# Reading an antibody interface with the yeast Set4 SET domain

The target is the SET domain of SET domain-containing protein 4 from Saccharomyces cerevisiae. The site is made mostly of loops, with contributions from nearby strands and a helix, and the binder is an antibody Fv.

Target sequence: ADIEVRKSSNERDFGVFAADSCVKGELIQEYLGKIDFQKNYQTDPNNDYRLMGTTKPKVLFHPHWPLYIDSRETGGLTRYIRRSCEPNVELVTVRPLDEKPRGDNDCRVKFVLRAIRDIRKGEEISVEWQ

Starting design: VH: QVQLQESGPGLVKPSETLSLTCTVSGFSDDIYALHWVRQAPGKGLEWLGVIFFFGYTLYNTPFTSRLTISVDTSKNQFSLKLSSVTAADTAVYYCARHDLNEEYHWGQGTLVTVSS VL: EIVLTQSPDFQSVTPKEKVTITCRASQVVGYRLHWYQQKPDQSPKLLIKHASTLESGIPSRFSGSGSGTDFTLTINSLEAEDAATYYCQQHWFGRITFGQGTKLEIK

Here is the predicted structure of the unmutated complex.
């Protein structure tokens, strides 16, 4: 599904908005960035957002794996996604359907935002606090 | 459907190493987390640790010096080794697998008794 | 470490009554809270995933609610077969924590 980055009215920060409507369960777009272990983020004294339940700008923790995706230096449009107490997307792990698994240590997966409810065109998309 | 079965000796002597195997059969994805959980008689569930599909492990803090979790992917077998056991390690041991669909599959559990 | 505290520890309940069990997390866990039922000599059985999603095959008298740090499991019309120990479980950052358990007895 298509997305756009823009400022919301009355706010200074950018957000990510649905360019078309999305149905529950629809994959929206990959969250791109450098993969690293969550403990490295949490133990780095230079990170202002180490505590749970914070904004974590341009960083997204995986809910199931001990990994996070670091978009602070490099990433796509989804790196501007904001947090909400009532999120409408979640991060999921997917395997590209047209690729075969290779050996035990060759694991090709993508981390993708998926709609957890129907989303109207023009509605802001958001993830849970982490 | 994914099925898990724990196996190993039912009796282990104090100070020795407890060794268990979890065998996974049925449909299985190569993207998973495989957890070990135990339950002492009459007590609650206690998480021991996990191994992820990319080889990384996490251990519950009290067990970090004694616990090793590993996998033999050619045999689809997961291993738990707990060293220097005491009577406090007597429990039913479970393996549990979390997959891409956010589903958990539990084994039936195996009782291990630590006794002279 | 995320600690889950259940209430009550024990409850004796008459069939057909409504039962409420609570679980409180020491840190925000969002919707990453699950409920299990365990009968004697059996493996734990998943009832509710992600705070409120009923697992396939679980009777509709079970429901879950809550988010963040405070969660509730409800059994709307208790059946005799519901006598069991119930555990909440969080799964966040690759780690699992269980609540201490709530034992339900039928009177």
């Amino acid at each position: 599904a298509d997305i756009e980055v823009r400022k919301s009215s009355n706010e200074r920060d950018f957000g990510v908005f649905a360019a078309d409507s999305c149905v529950k369960g629809e994959l929206i777009q990959e969250y791109l960035g450098k993969i690293d272990f969550q403990k490295n983020y949490q133990t780095d004294p230079n990170n202002d957002y180490r505590l749970m339940g914070t904004t974590k700008p341009k960083v997204l923790f995986h809910p199931h794996w001990p990994l996070y995706i670091d978009s602070r230096e490099t990433g796509g449009l989804t790196r501007y996604i904001r947090r909400s107490c009532e999120p409408n997307v979640e991060l999921v792990t997917v395997r590209p359907l047209d690729e075969k698994p290779r050996g035990d240590n060759d694991c090709r997966v993508k981390f993708v935002l998926r709609a957890i409810r129907d989303i109207r065109k023009g509605e802001e998309i958001s993830v849970e606090w982490q | 459907q994914v099925q898990l079965q724990e196996s190993g000796p039912g009796l282990v002597k104090p100070s020795e190493t407890l060794s268990l195997t979890c065998t996974v059969s049925g449909f299985s994805d190569d993207i998973y987390a495989l957890h070990w959980v135990r339950q002492a008689p009459g007590k609650g569930l206690e998480w021991l640790g996990v191994i992820f599909f990319f080889g990384y492990t996490l251990y519950n803090t009290p067990f970090t010096s004694r616990l090793t979790i590993s996998v033999d992917t050619s045999k689809n077998q997961f291993s738990l080794k707990l060293s220097s056991v005491t009577a406090a390690d007597t429990a039913v041991y479970y393996c549990a697998r979390h997959d891409l669909n956010e589903e958990y599959h539990w084994g039936q559990g195996t009782l291990v008794t630590v006794s002279s | 470490e995320i600690v889950l505290t259940q209430s009550p520890d024990f409850q004796s309940v008459t069939p057909k009554e409504k039962v409420t069990i609570t679980c409180r997390a020491s840190q925000v866990v969002g919707y990453r809270l699950h409920w299990y039922q365990q009968k004697p000599d059996q493996s734990p059985k998943l009832l509710i995933k992600h705070a409120s999603t009923l697992e396939s095959g679980i009777p509709s008298r079970f429901s879950g609610s809550g988010s963040g740090t405070d969660f509730t499991l409800t059994i709307n019309s208790l059946e005799a077969e519901d006598a069991a120990t119930y555990y909440c479980q969080q799964h966040w950052f690759g780690r699992i924590t269980f609540g201490q358990g709530t034992k339900l007895e039928i009177k």

The site includes the target stretch from F61 to L67, along with F37, Q38, M52, T93, R95 and E128. Numbering runs sequentially along each chain and follows no antibody scheme. Every structure and binding outcome here is a computational prediction, not a measurement. Each step makes one swap in the reference, meaning the best design so far.

## 1. Light-chain Y to F at position 31

Light-chain Y31, in CDR-L1, rests against target P87, and the swap removes its hydroxyl. The variant ranks about level with the reference and is not kept. F31 only grazes target E128, which suggests that neither the hydroxyl nor the P87 contact contributes much.

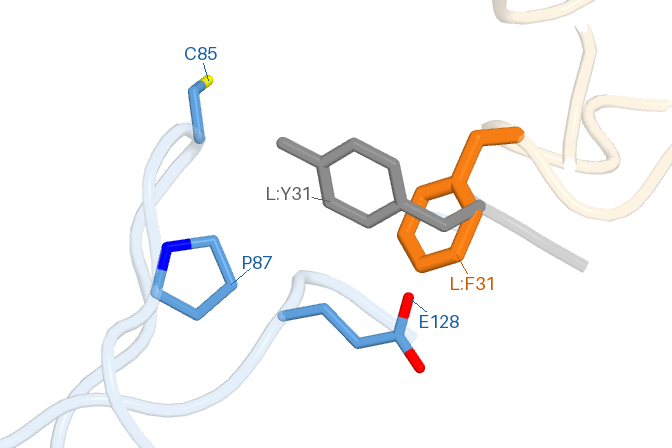
Light-chain Y to F at position 31, with the old side chain in gray, the new one in orange, and target C85, P87 and E128 in blue. Dashes in these pictures mark polar contacts in a single prediction; the text follows the consensus of the predictions, so the two can differ.

## 2. Light-chain V to T at position 28

Light-chain V28, also in CDR-L1, brushes target M52, and threonine offers a similar shape with a hydroxyl. Predicted binding is essentially unchanged, so valine stays. T28 skims target M52 and G53, while heavy-chain F53 gains contact with target V109. Position 28 seems too peripheral for the added polarity to matter.

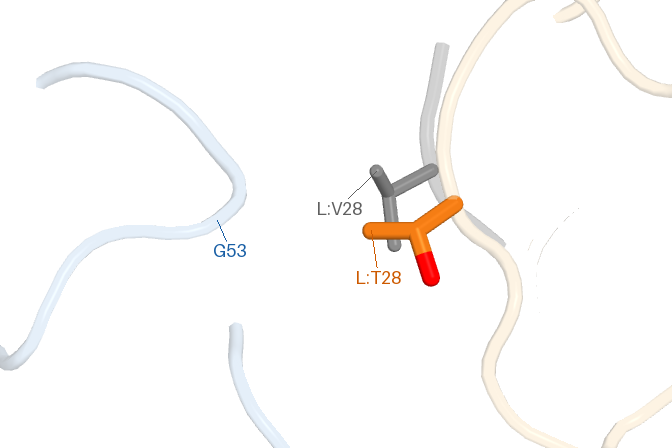
Light-chain V to T at position 28, shown with target G53.

## 3. Heavy-chain Y to L at position 56

In CDR-H2, heavy-chain Y56 lies against target F37 and P66. The leucine variant is a far poorer predicted binder and is dropped. It cannot be placed reliably on the target, so its contacts are uncertain. Aromatic rings pair well with proline and phenylalanine, and a shorter, branched side chain probably cannot replace that flat surface.

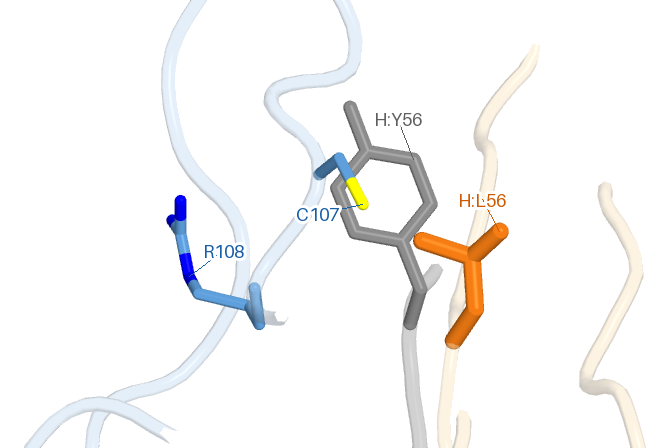
Heavy-chain Y to L at position 56, with the old binder laid onto the new pose and target C107 and R108 drawn.

## 4. Light-chain Q to Y at position 27

Light-chain Q27, in CDR-L1, touches target M52. With tyrosine the ranking hardly moves, and the reference stands. Y27 keeps that contact and hydrogen-bonds to the backbone of target G53, while heavy-chain F54 and H98 pick up target F37 and W65, respectively. These extra contacts bring no evident benefit.

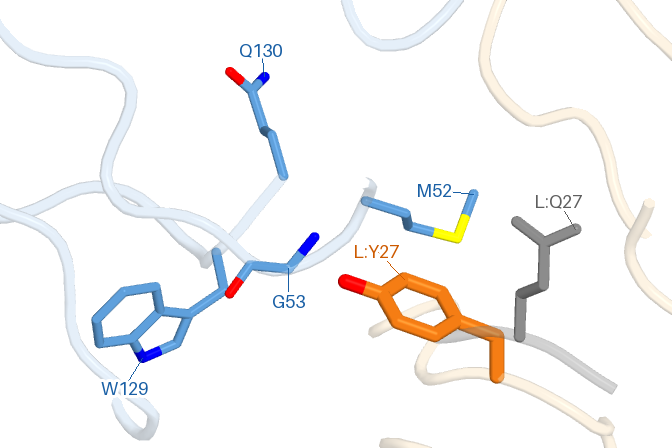
Light-chain Q to Y at position 27, with target M52, G53, W129 and Q130.

## 5. Light-chain F to I at position 93

The ring of light-chain F93, in CDR-L3, sits among target Q38, M52 and F61. Isoleucine underperforms in silico and is set aside. No trustworthy bound arrangement emerges, so any explanation is tentative: a side chain that branches right beside the backbone may fit this spot poorly.

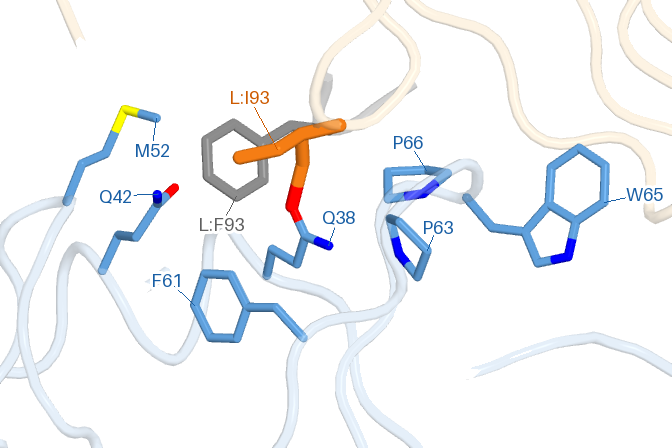
Light-chain F to I at position 93, with target residues including Q38, Q42, M52 and F61.

## 6. Light-chain F to L at position 93

The same light-chain F93, against target Q38, M52 and F61, now becomes leucine. This variant performs on a par with the reference in silico, and phenylalanine remains. L93 holds Q38 and F61 and forms a backbone-to-backbone hydrogen bond with target P63, while light-chain W92 also reaches F61. A ring therefore seems optional. Since leucine and isoleucine are isomers, shape probably explains their different outcomes.

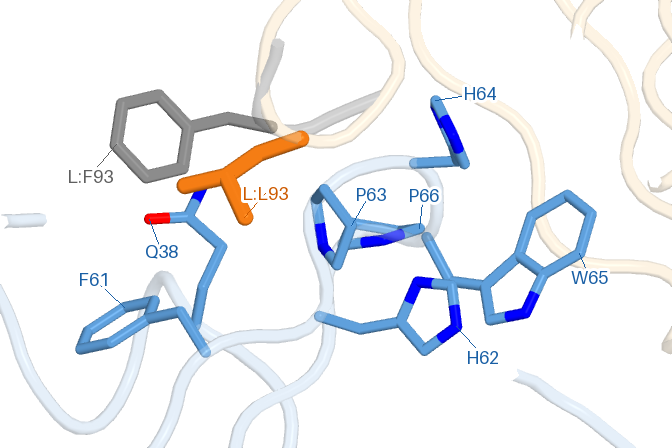
Light-chain F to L at position 93, with target residues including Q38, F61 and P63.

## 7. Heavy-chain H to L at position 98

Heavy-chain H98, in CDR-H3, leans on target H64. The swap is predicted to leave the complex about as stable as before and is not carried forward. L98 still meets H64, which gains a hydrogen bond from light-chain H91, while heavy-chain I31 loses target R95. Simple packing may be all that position 98 supplies.

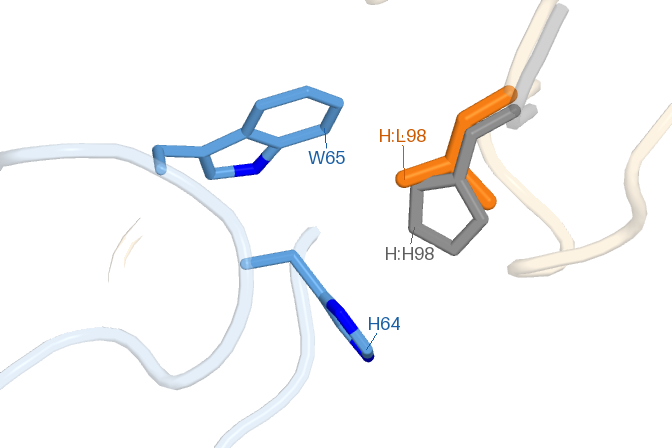
Heavy-chain H to L at position 98, with target H64 and W65.

## 8. Heavy-chain D to E at position 30

Heavy-chain D30, in CDR-H1, forms a salt bridge with target R95. Glutamate keeps the charge and adds a methylene group. The variant is predicted to bind more weakly, so aspartate stays. E30 makes only glancing contact with R95, suggesting that the longer side chain places its carboxylate less well.

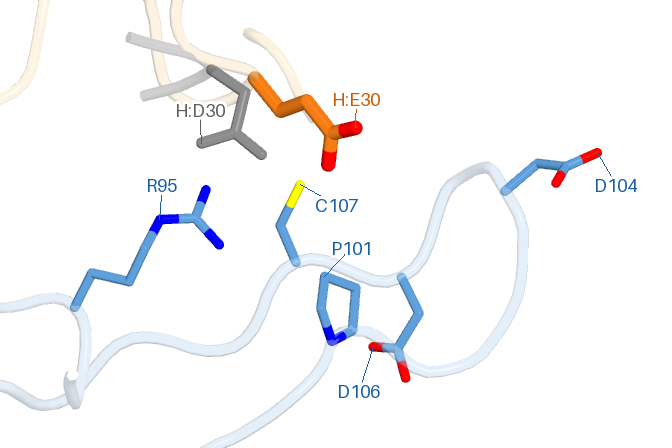
Heavy-chain D to E at position 30, with target R95, P101, D104, D106 and C107.

## 9. Heavy-chain A to G at position 33

Heavy-chain A33, in CDR-H1, just reaches target W65, and glycine removes its methyl group. The two designs rank about equally, leaving the reference in place. G33 remains marginally in touch with W65, and heavy-chain H98 now contacts that ring too. The methyl appears dispensable.

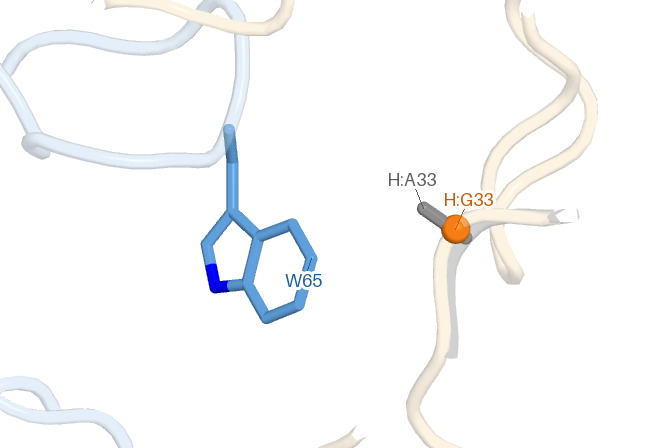
Heavy-chain A to G at position 33, shown with target W65.

## 10. Heavy-chain L to Y at position 58

Heavy-chain L58 is among the CDR-H2 side chains gathered around target P66. Tyrosine is predicted to destabilize the complex and is rejected. Y58 finds no consistent contact with the target, perhaps because its longer, rigid side chain cannot settle where leucine does.

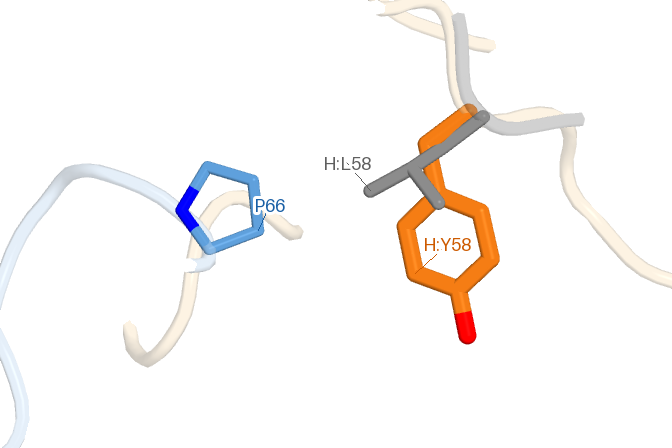
Heavy-chain L to Y at position 58, shown with target P66.

## 11. Heavy-chain L to H at position 100

In CDR-H3, heavy-chain L100 sits against target T93. The histidine variant ranks higher and becomes the reference. H100 only lightly touches target W65 and T93. Meanwhile heavy-chain I31 gains T93, and heavy-chain F53 shifts from target C107 to V109. A flat, polar ring may suit a tryptophan and threonine surface, although such light contacts do not explain the gain by themselves.

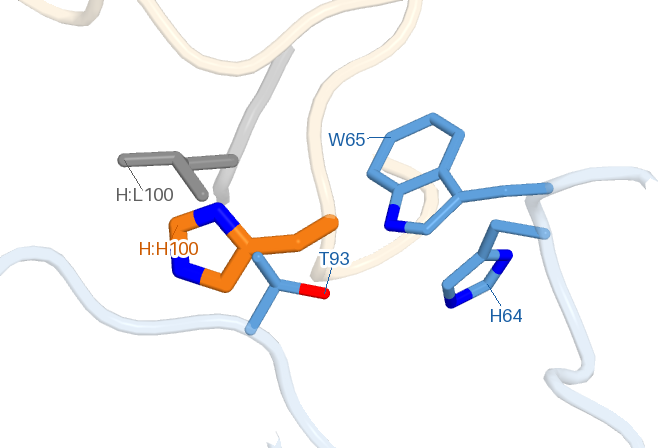
Heavy-chain L to H at position 100, with target H64, W65 and T93.

## 12. Heavy-chain I to L at position 31

In the new reference, heavy-chain I31 of CDR-H1 contacts target W65, T93, V94, R95 and V109. With leucine the design is predicted to bind more tightly, and the swap is carried forward alongside heavy-chain H100. L31 retains only T93. Light-chain V28 and Y31 gain target G53 and E128, respectively, while heavy-chain H98 leaves target H64. Moving the branch away from the backbone may let the whole Fv seat better, even though this residue touches less.

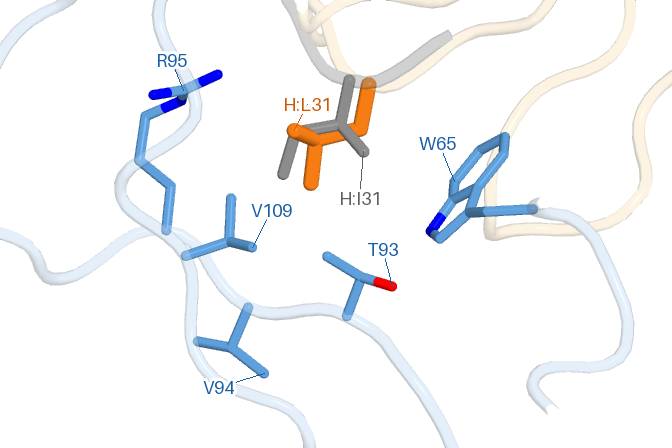
Heavy-chain I to L at position 31, with target W65, T93, V94, R95 and V109.

## 13. Heavy-chain D to E at position 30, beside L31

Heavy-chain D30 still pairs with target R95 in the updated reference. Glutamate ranks lower, as in step 8, and is not adopted. This time E30 keeps the salt bridge, so a broken bridge cannot account for both results. The extra length and flexibility may make the pairing less favorable.

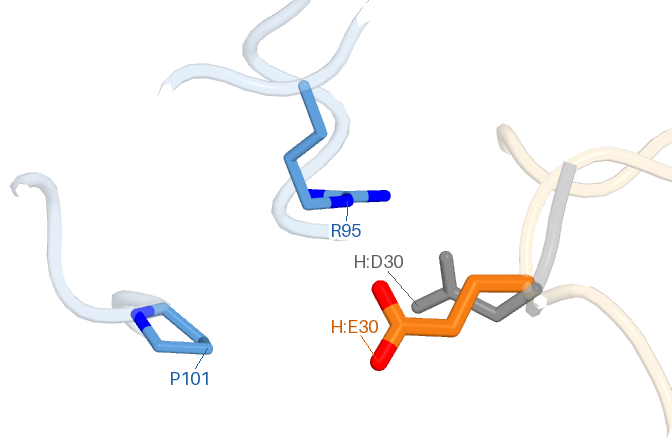
Heavy-chain D to E at position 30, with target R95 and P101.

## 14. Heavy-chain D to I at position 30

Here heavy-chain D30, the salt-bridge partner of target R95, gives way to an uncharged, hydrophobic residue. The result is a poorer predicted binder, and the reference holds. I30 lies against R95 but cannot offset its charge. Together with the glutamate swaps, this suggests that both charge and short reach matter.

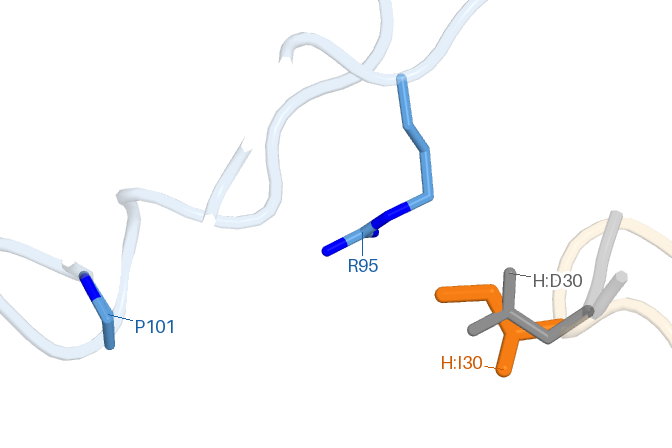
Heavy-chain D to I at position 30, with target R95 and P101.

## 15. Heavy-chain H to I at position 100

In the current reference, heavy-chain H100 nestles against target W65 and T93. Isoleucine underperforms by a wide margin in silico, so histidine stays. I100 keeps W65 but loses T93. Other contacts go too: heavy-chain F53 with target V109, light-chain V28 with target M52, and the backbone hydrogen bond from light-chain F93 to target Q38. Both leucine and isoleucine trail histidine here, which points to a preference for its flat shape, its polarity or both.

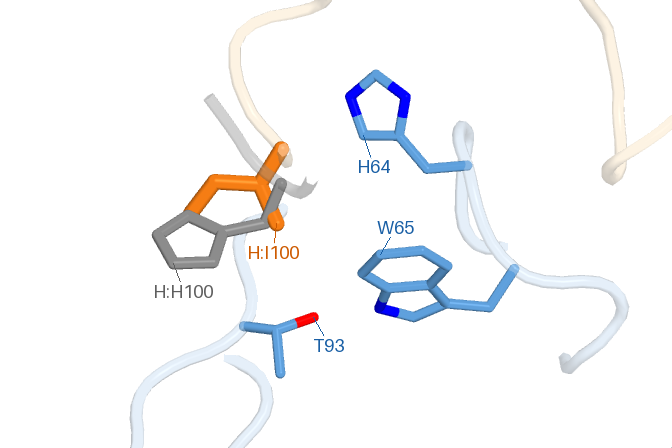
Heavy-chain H to I at position 100, with target H64, W65 and T93.

## The resulting design and the target's preferences

The best design of the series carries two heavy-chain swaps, L to H at position 100 and I to L at position 31. It ranks far higher than the start, and its interface is predicted with moderate confidence.

Final design: VH: QVQLQESGPGLVKPSETLSLTCTVSGFSDDLYALHWVRQAPGKGLEWLGVIFFFGYTLYNTPFTSRLTISVDTSKNQFSLKLSSVTAADTAVYYCARHDHNEEYHWGQGTLVTVSS VL: EIVLTQSPDFQSVTPKEKVTITCRASQVVGYRLHWYQQKPDQSPKLLIKHASTLESGIPSRFSGSGSGTDFTLTINSLEAEDAATYYCQQHWFGRITFGQGTKLEIK

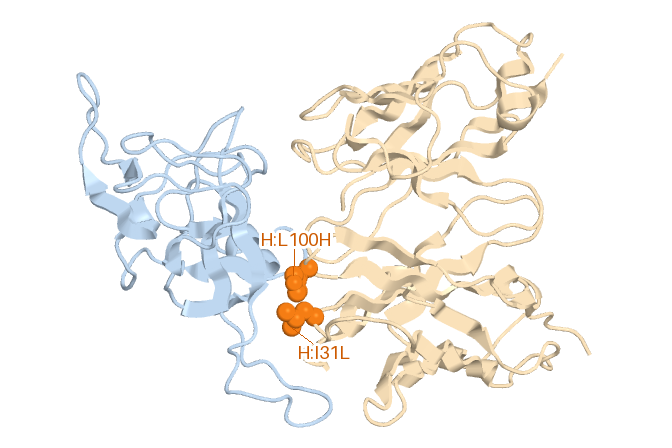
The whole final complex, with the target in pale blue, the binder in pale orange and the side chains that differ from the start as orange spheres.

The predictions favor an aromatic cluster of heavy-chain F52, F53, F54 and Y56 around target W65, P66 and L67. Of these, only Y56 is tested, and leucine is a very poor substitute. Nearby, heavy-chain position 58 does better with leucine than with tyrosine. Light-chain W92 and F93 cover the surface around target M52, F61 and P63, and position 93 accepts phenylalanine or leucine.

Around target T93 and R95, the favored heavy-chain residues are a short, acidic aspartate at 30, leucine at 31 and histidine at 100. The modelled hydrogen bond from heavy-chain E102 to target H64 and the salt bridge from light-chain R32 to target E128 remain untested. Light-chain positions 27, 28 and 31 and heavy-chain positions 33 and 98 tolerate the swaps tried.

The predictions argue against lengthening or removing the acid at heavy-chain position 30. They also disfavor isoleucine at heavy-chain positions 31 and 100 and light-chain position 93, where hydrophobicity seems to help little unless the shape fits.